The target was the bacterial thiosulfate sulfurtransferase GlpE: MSTFKHLSVDQAQQLLQDDNCQIVDIRDQQSYSLNHIEGATHLHNENVAGFVDAADKNAPLIVYCYHGNSSQGAAQYFANQGFAEVYSMDGGFEQWRQLYPSVSDN

The starting binder was a nanobody, numbered sequentially along its chain: QVQLQESGGGLVQAGGSLRLSCAASGRTDGTESMGWFRQAPGKEREFVATIQWLVGIPYYTDSVKGRFTISRDNAKNTVYLQMNSLKPDDTAVYYCAAARGDKPPILSESDVDYWGQGTQVTVSS

Structure prediction before any mutation:
Amino acid sequence: MSTFKHLSVDQAQQLLQDDNCQIVDIRDQQSYSLNHIEGATHLHNENVAGFVDAADKNAPLIVYCYHGNSSQGAAQYFANQGFAEVYSMDGGFEQWRQLYPSVSDN
Amino acid sequence: QVQLQESGGGLVQAGGSLRLSCAASGRTDGTESMGWFRQAPGKEREFVATIQWLVGIPYYTDSVKGRFTISRDNAKNTVYLQMNSLKPDDTAVYYCAAARGDKPPILSESDVDYWGQGTQVTVSS
């Protein structure tokens, strides 16, 4: 059974230079709307199954949350669903926003 | 303050099934996961299963994988544990647990912010 890997914020920034890299935000909708990593798909209970069904499971996947703890469980879940290369970003969005740019919805 | 109210425990023969429920009330915002621990006589309380509240992703201890299913009903603030293929070793008091904030996927007792009162599950051979 596959397992996820840890990824620092700096490593995530480098990995996101690859056009093939996927990134998902598992925080609440309000937090995502206020500020999130560019290109991140917001995942929630109603769309997670659809994301798993549609995603390229051979492409790298970065999962992040608020501080990097709950994203570990989500990353392991995606590894169990057949994603070949899954990362949980240590420090979460709170560390990302101290170091790198982010975007808002509207 | 969050209050957790468990139900569904009881006596069942080995191979049987039970469904536990845990209803959360009070101020539940900020709760990131809910789940179950259990304590067999003479043993420490151990993690059984949790579910992430926002994305609905479940986690299980190895000894219950494939037999137990955790689920949630967000409208009722309720978590369920469907326990199938029960074994005498599953005999324990089952405690509902809730954790606030960004916590690891496998919870320790120190990660838990709110506990239920416990419900007895007894599996006879």

No binding measurements enter this account; every structure and outcome is a computed prediction.

For the first candidate, D102Y, the predicted binding verdict was unfavorable. The binder's Asp102, in CDR3, had hydrogen-bonded to the target's backbone from His67 through Ser70, where a loop runs into a helix. Such a stretch suits a small carboxylate that can accept bonds from backbone amides. Tyrosine is bulky and uncharged, which may explain why the candidate could not be placed reliably.

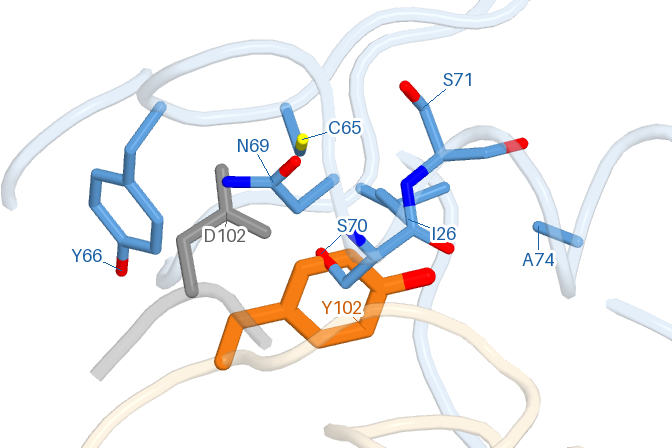
D102Y is overlaid on the earlier pose near target Cys65, Tyr66, Asn69 and Ser70, with the old side chain gray, the new one orange and target residues blue. These views use one predicted model apiece and draw its polar contacts as dashes; the text follows the consensus of the predictions, so the two can differ.

In this binder, G30S, T31I and V55F together reduced predicted binding, and the pose became uncertain. Gly30 and Thr31, in CDR1, had made no lasting target contact, whereas Val55, in CDR2, had rested against the target's Ile26, Leu43 and His44. Crowding there was plausible, but no single edit could yet be blamed.

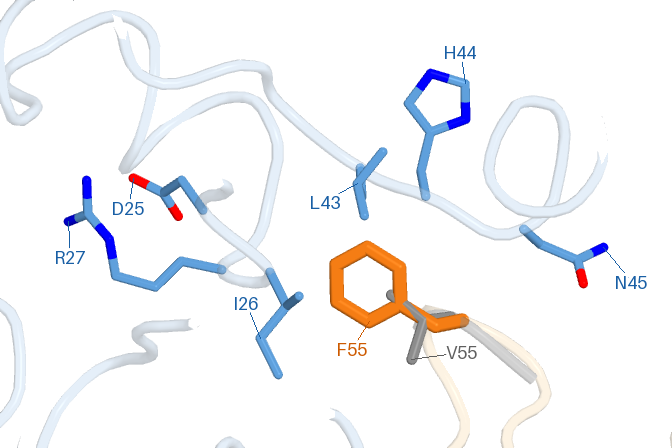
V55F is overlaid on the earlier pose beside target Ile26, Leu43 and His44.

With G30S alone engineered into the binder, the target was expected to find it a looser partner. No dependable pose emerged, and contacts did not explain why, since Gly30 had none that persisted. Glycine may have allowed CDR1 a backbone shape that serine disfavors.

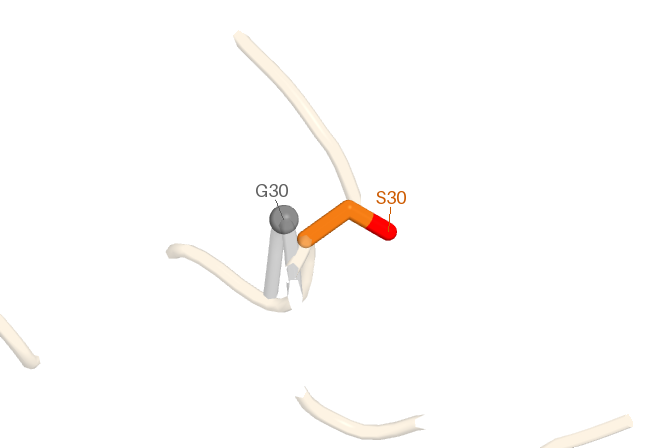
G30S is overlaid on the earlier pose, with no target residue near enough to draw.

Compared with the current lead, still the starting design, E32R, L54V and P105R produced looser predicted binding. The binder's Glu32 (CDR1) had grazed the target's Tyr66, and Pro105 (CDR3) had lain against Gln72 and Gly73. Leu54 (CDR2) had packed on Asp28 and formed a backbone hydrogen bond with Asn45. With no trustworthy pose, the effects of the two arginines and the shorter valine could not be separated.

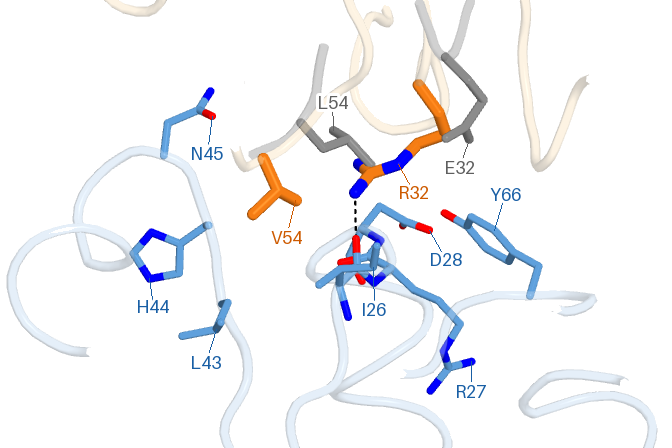
L54V and E32R are shown near target Asp28, Asn45 and Tyr66.

Looking at Y59H with D102S, the computed verdict was unfavorable, and the binding geometry was unresolved. Tyr59, in the binder's CDR2, had covered the target's helical Gly73 and hydrogen-bonded to the backbone of Ala74. Histidine has a shorter reach, and serine removed the carboxylate at 102, so either edit could have contributed.

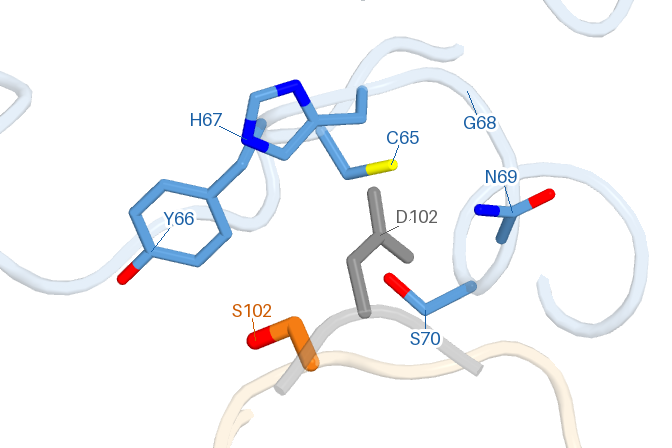
D102S is overlaid on the earlier pose beside the target segment from Cys65 to Ser70.

V55F by itself reduced predicted binding and left no convincing pose. Phenylalanine is hydrophobic like valine, so the difficulty was probably size or shape: the space beside the target's Ile26, Leu43 and His44 seemed to suit a compact, branched side chain better than a ring.

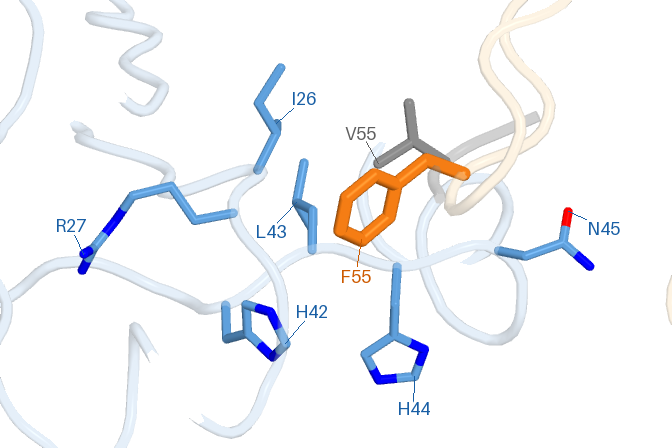
V55F is overlaid on the earlier pose among target Ile26, Leu43, His44 and Asn45.

Given only D102S, the binder was predicted to be a looser partner, again without a settled position on the target. Serine is small and polar, yet it fared poorly, as tyrosine had. Fitting the space was apparently insufficient, and the target's His67 to Ser70 backbone seemed to call for aspartate's charge and paired oxygens.

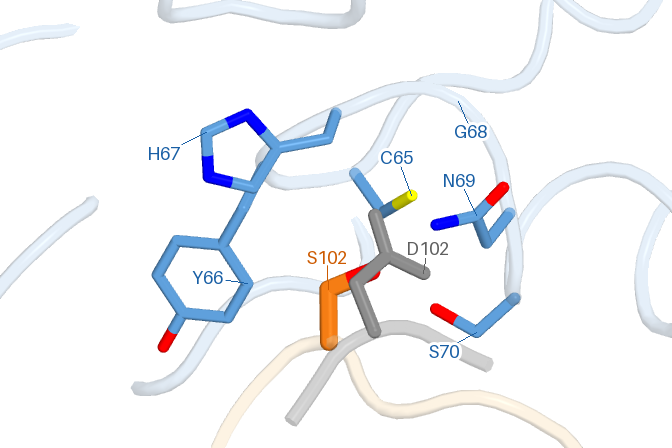
D102S is shown against target residues Cys65 through Ser70.

L54N, compared with the current lead, produced tighter predicted binding. Like leucine, the binder's Asn54 packed on the target's Asp28 and made the backbone bond with Asn45, but it also touched Arg27 and hydrogen-bonded to the backbone of Ile26. An amide of similar size probably suited this polar loop better than a hydrocarbon. Nearby, the binder's Val55 exchanged its contact with His44 for one with Val48, and its Glu32 came close to the like-charged Asp28. This candidate became the current lead.

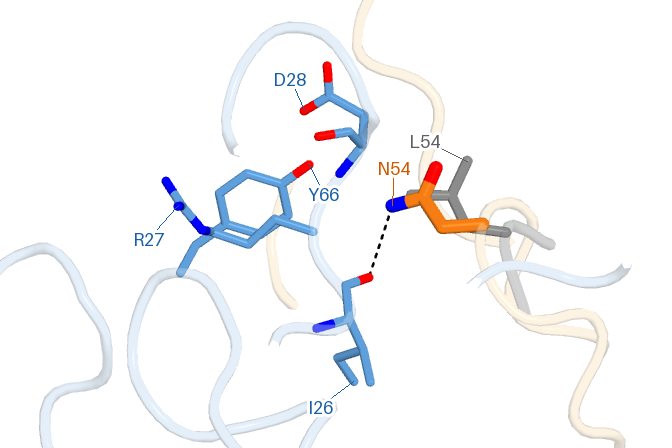
L54N is shown beside target Ile26, Arg27, Asp28 and Tyr66.

For N54F, G56P and D102S together, the predicted verdict was strongly unfavorable, with no credible pose. Phenylalanine lacked the amide that had bonded to the target's Ile26, and proline constrained CDR2 where Gly56 had brushed the target's Asn45. Since D102S had already been detrimental alone, the cost of the other two edits remained unknown.

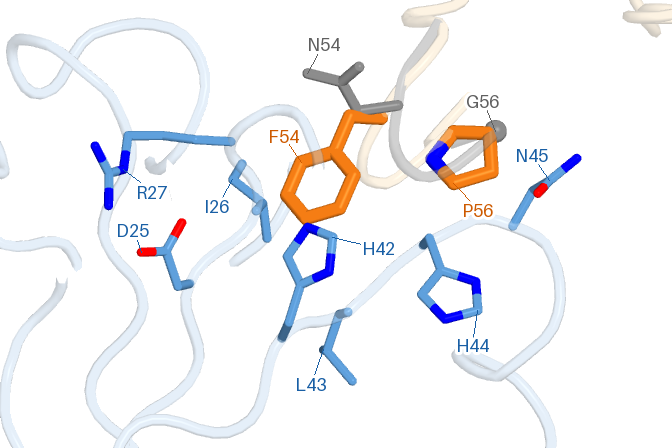
N54F and G56P are overlaid on the earlier pose near target Ile26, Arg27 and Asn45.

In the current lead, I57V sharply reduced predicted binding. The binder's Ile57, in CDR2, had packed against Ala74 and Tyr77 on the target's helix. Valine is only one carbon smaller, yet the complex could no longer be modelled with confidence, suggesting that isoleucine's full reach was needed on this hydrophobic surface.

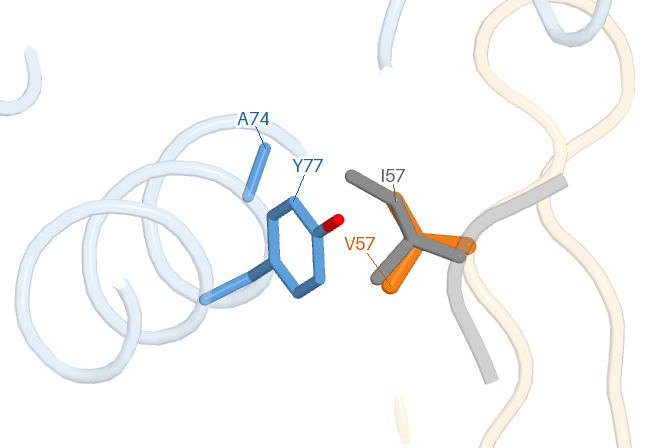
I57V is shown facing target Ala74 and Tyr77.

With G56L built in, the target was expected to find the binder a much looser partner, and its placement became doubtful. Gly56 had made only glancing contact with the target's Asn45, so lost contacts explained little. There may have been no room for a side chain, or the CDR2 turn may have relied on glycine's conformational freedom.

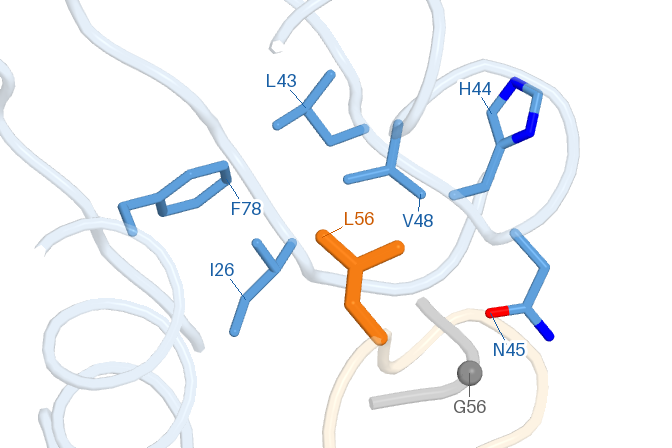
G56L is shown near target Leu43, Asn45, Val48 and Phe78.

Relative to the current lead, E32P with V55R produced far looser predicted binding and no reliable pose. The binder's Glu32 had packed on and hydrogen-bonded to the target's Tyr66, while Val55 had nestled among Ile26, Leu43 and Val48. A long, charged arginine seemed ill suited to that hydrophobic cluster, although proline could also have distorted CDR1.

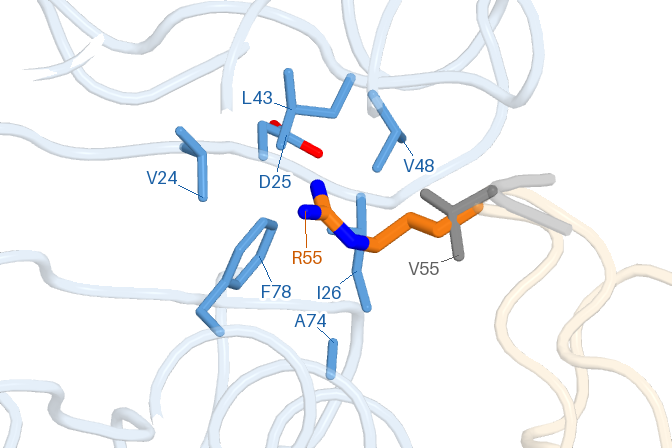
V55R is overlaid on the earlier pose among target Ile26, Leu43, Val48 and Phe78.

When D102S was tried alone in the Asn54 lead, the computed verdict was strongly unfavorable, and the pose was again indeterminate. Here Asp102 had packed against the target's Cys65, Tyr66, His67 and Asn69 while maintaining its hydrogen-bond network. The improvement in CDR2 evidently could not make up for losing this anchor.

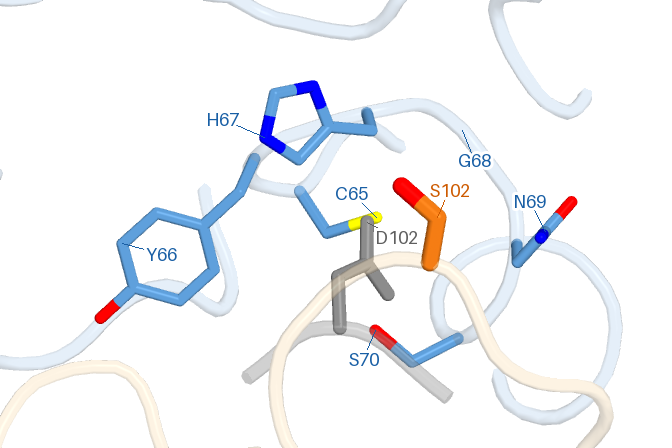
D102S is shown within reach of target Cys65 through Ser70.

Q52E and E109P together boosted predicted binding. In CDR2, the binder's Gln52 had hydrogen-bonded to the backbone of the target's Ser70, whereas Glu52 only skimmed Ile26. Position 109, in CDR3, made no sustained contact before or after. Elsewhere, the binder's Asn54 gained a hydrogen bond to the target's Tyr66, and Glu32 lost its close approach to Asp28. These indirect changes may have helped, but neither edit could be credited alone. Both passed into the new lead.

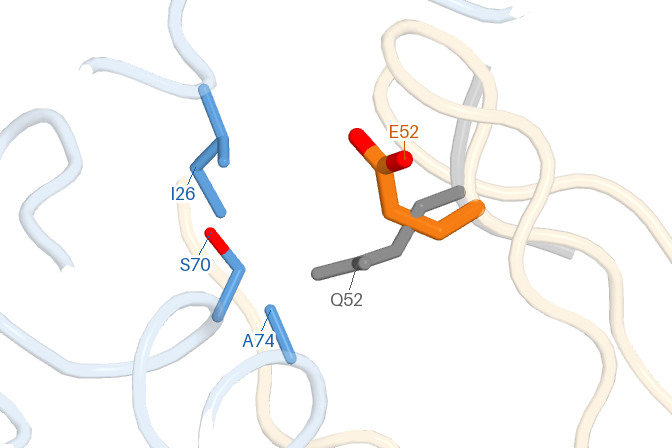
Q52E is shown with target Ile26, Ser70 and Ala74.

With P105G added, the binder was predicted to be a tighter partner, and this candidate became the current lead. Pro105 had rested on the target's Gly73, while glycine kept no regular contact. The contacts therefore did not account for the gain; a more flexible CDR3 may have settled more comfortably.

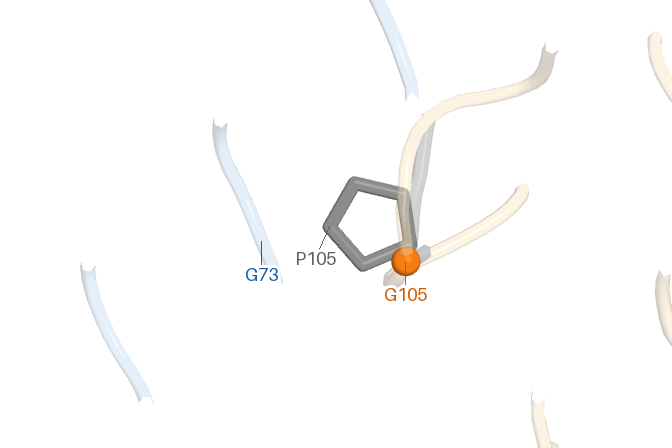
P105G is shown opposite target Gly73.

K103F, set against the current lead, produced much looser predicted binding. Lysine and phenylalanine at this CDR3 position both made only marginal contact with the target's Asn69 and Ser70, so the contacts offered no explanation. Removing a positive charge or placing an aromatic ring beside the binder's Asp102 may have been costly.

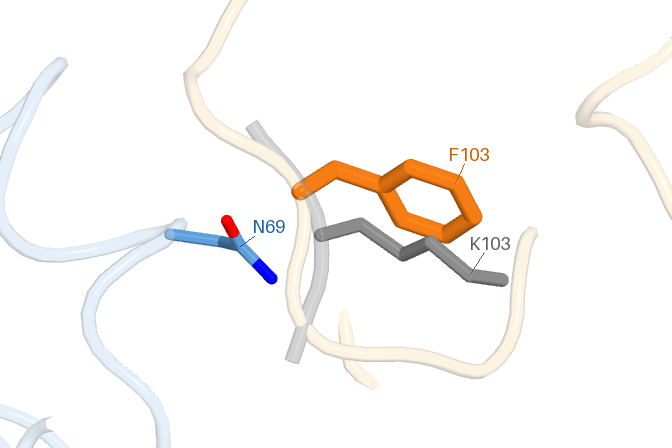
K103F is shown next to target Asn69.

Looking at V55F in the current lead, the predicted verdict was strongly unfavorable. Valine had packed among the target's Ile26, Leu43 and Val48, and phenylalanine once more left the pose in doubt. The same direction of effect in two backgrounds supported the inference that this site had little room to spare.

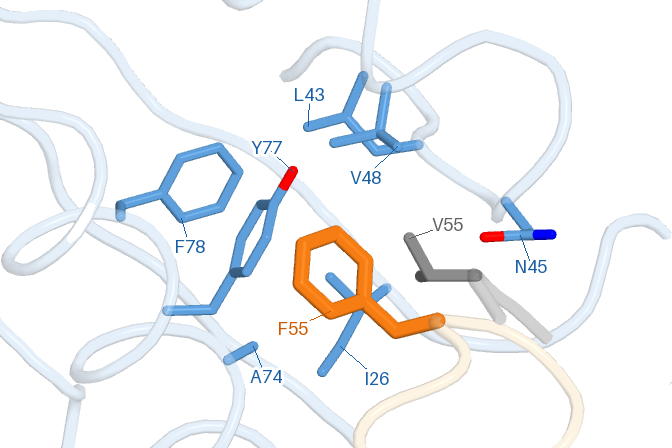
V55F is shown among target Ile26, Leu43, Val48 and Phe78.

In this binder, T31I, E32L and G105P together boosted predicted binding, and all were kept. Ile31, like threonine, made no persistent contact. Leu32 gave up glutamate's hydrogen bond to the target's Tyr66 but still packed against it, a reasonable role for a nonpolar side chain. The restored Pro105 again met the target's Gly73. The binder's Val55 traded Leu43 for His44, and its framework Arg72 stopped packing on Asn45. No edit was isolated, and since P105G had helped earlier, proline's return was not necessarily a benefit.

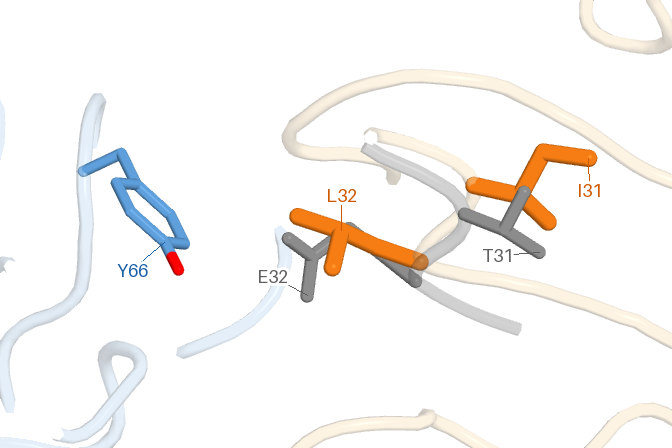
E32L and T31I are shown with target Tyr66.

That candidate was the best overall, with a confidently modelled interface and far better predicted binding than the start. It carried T31I, E32L, Q52E, L54N and E109P.

Its sequence was: QVQLQESGGGLVQAGGSLRLSCAASGRTDGILSMGWFRQAPGKEREFVATIEWNVGIPYYTDSVKGRFTISRDNAKNTVYLQMNSLKPDDTAVYYCAAARGDKPPILSPSDVDYWGQGTQVTVSS

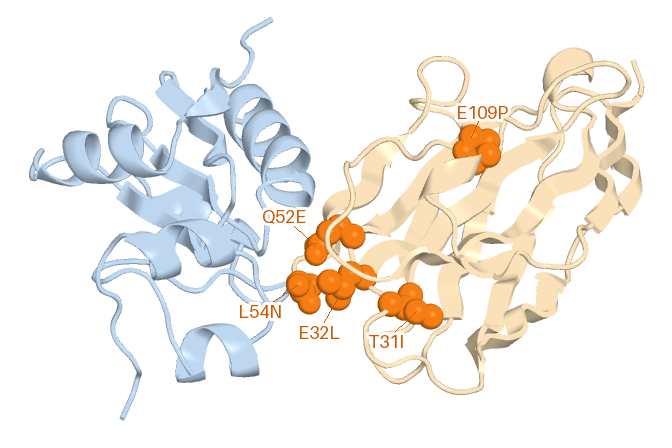
The whole final complex is shown with the target pale blue, the binder pale orange and the side chains that differ from the start as orange spheres.

Against GlpE, the predictions favored a polar anchor combined with closely fitted hydrophobic packing. The anchor was the binder's Asp102, hydrogen-bonded to the target's backbone from His67 through Ser70; neither serine nor tyrosine could stand in for it. Beside it, lysine was preferred to phenylalanine at 103, whose backbone bonded to Ser70 in the final design.

In the binder's CDR2, the predictions favored a small amide at 54 to bond with the target's Ile26 backbone and Tyr66, a compact valine at 55 against Ile26, His44 and Val48, glycine at 56, and isoleucine's full length at 57 against Ala74 and Tyr77. Tyr59 held its place at the target's Gly73 and Ala74, though it was never edited alone. Binder positions 32 and 105 appeared more accommodating: glutamate or leucine could pack on Tyr66, and both proline and glycine featured in improved candidates.

The edits to avoid, by these predictions, were those that removed the carboxylate at 102, added bulk at 55 or 56, shortened 57, or put an aromatic ring at 103. They also favored keeping Gly30, a reminder that a residue can matter without a steady contact with the target.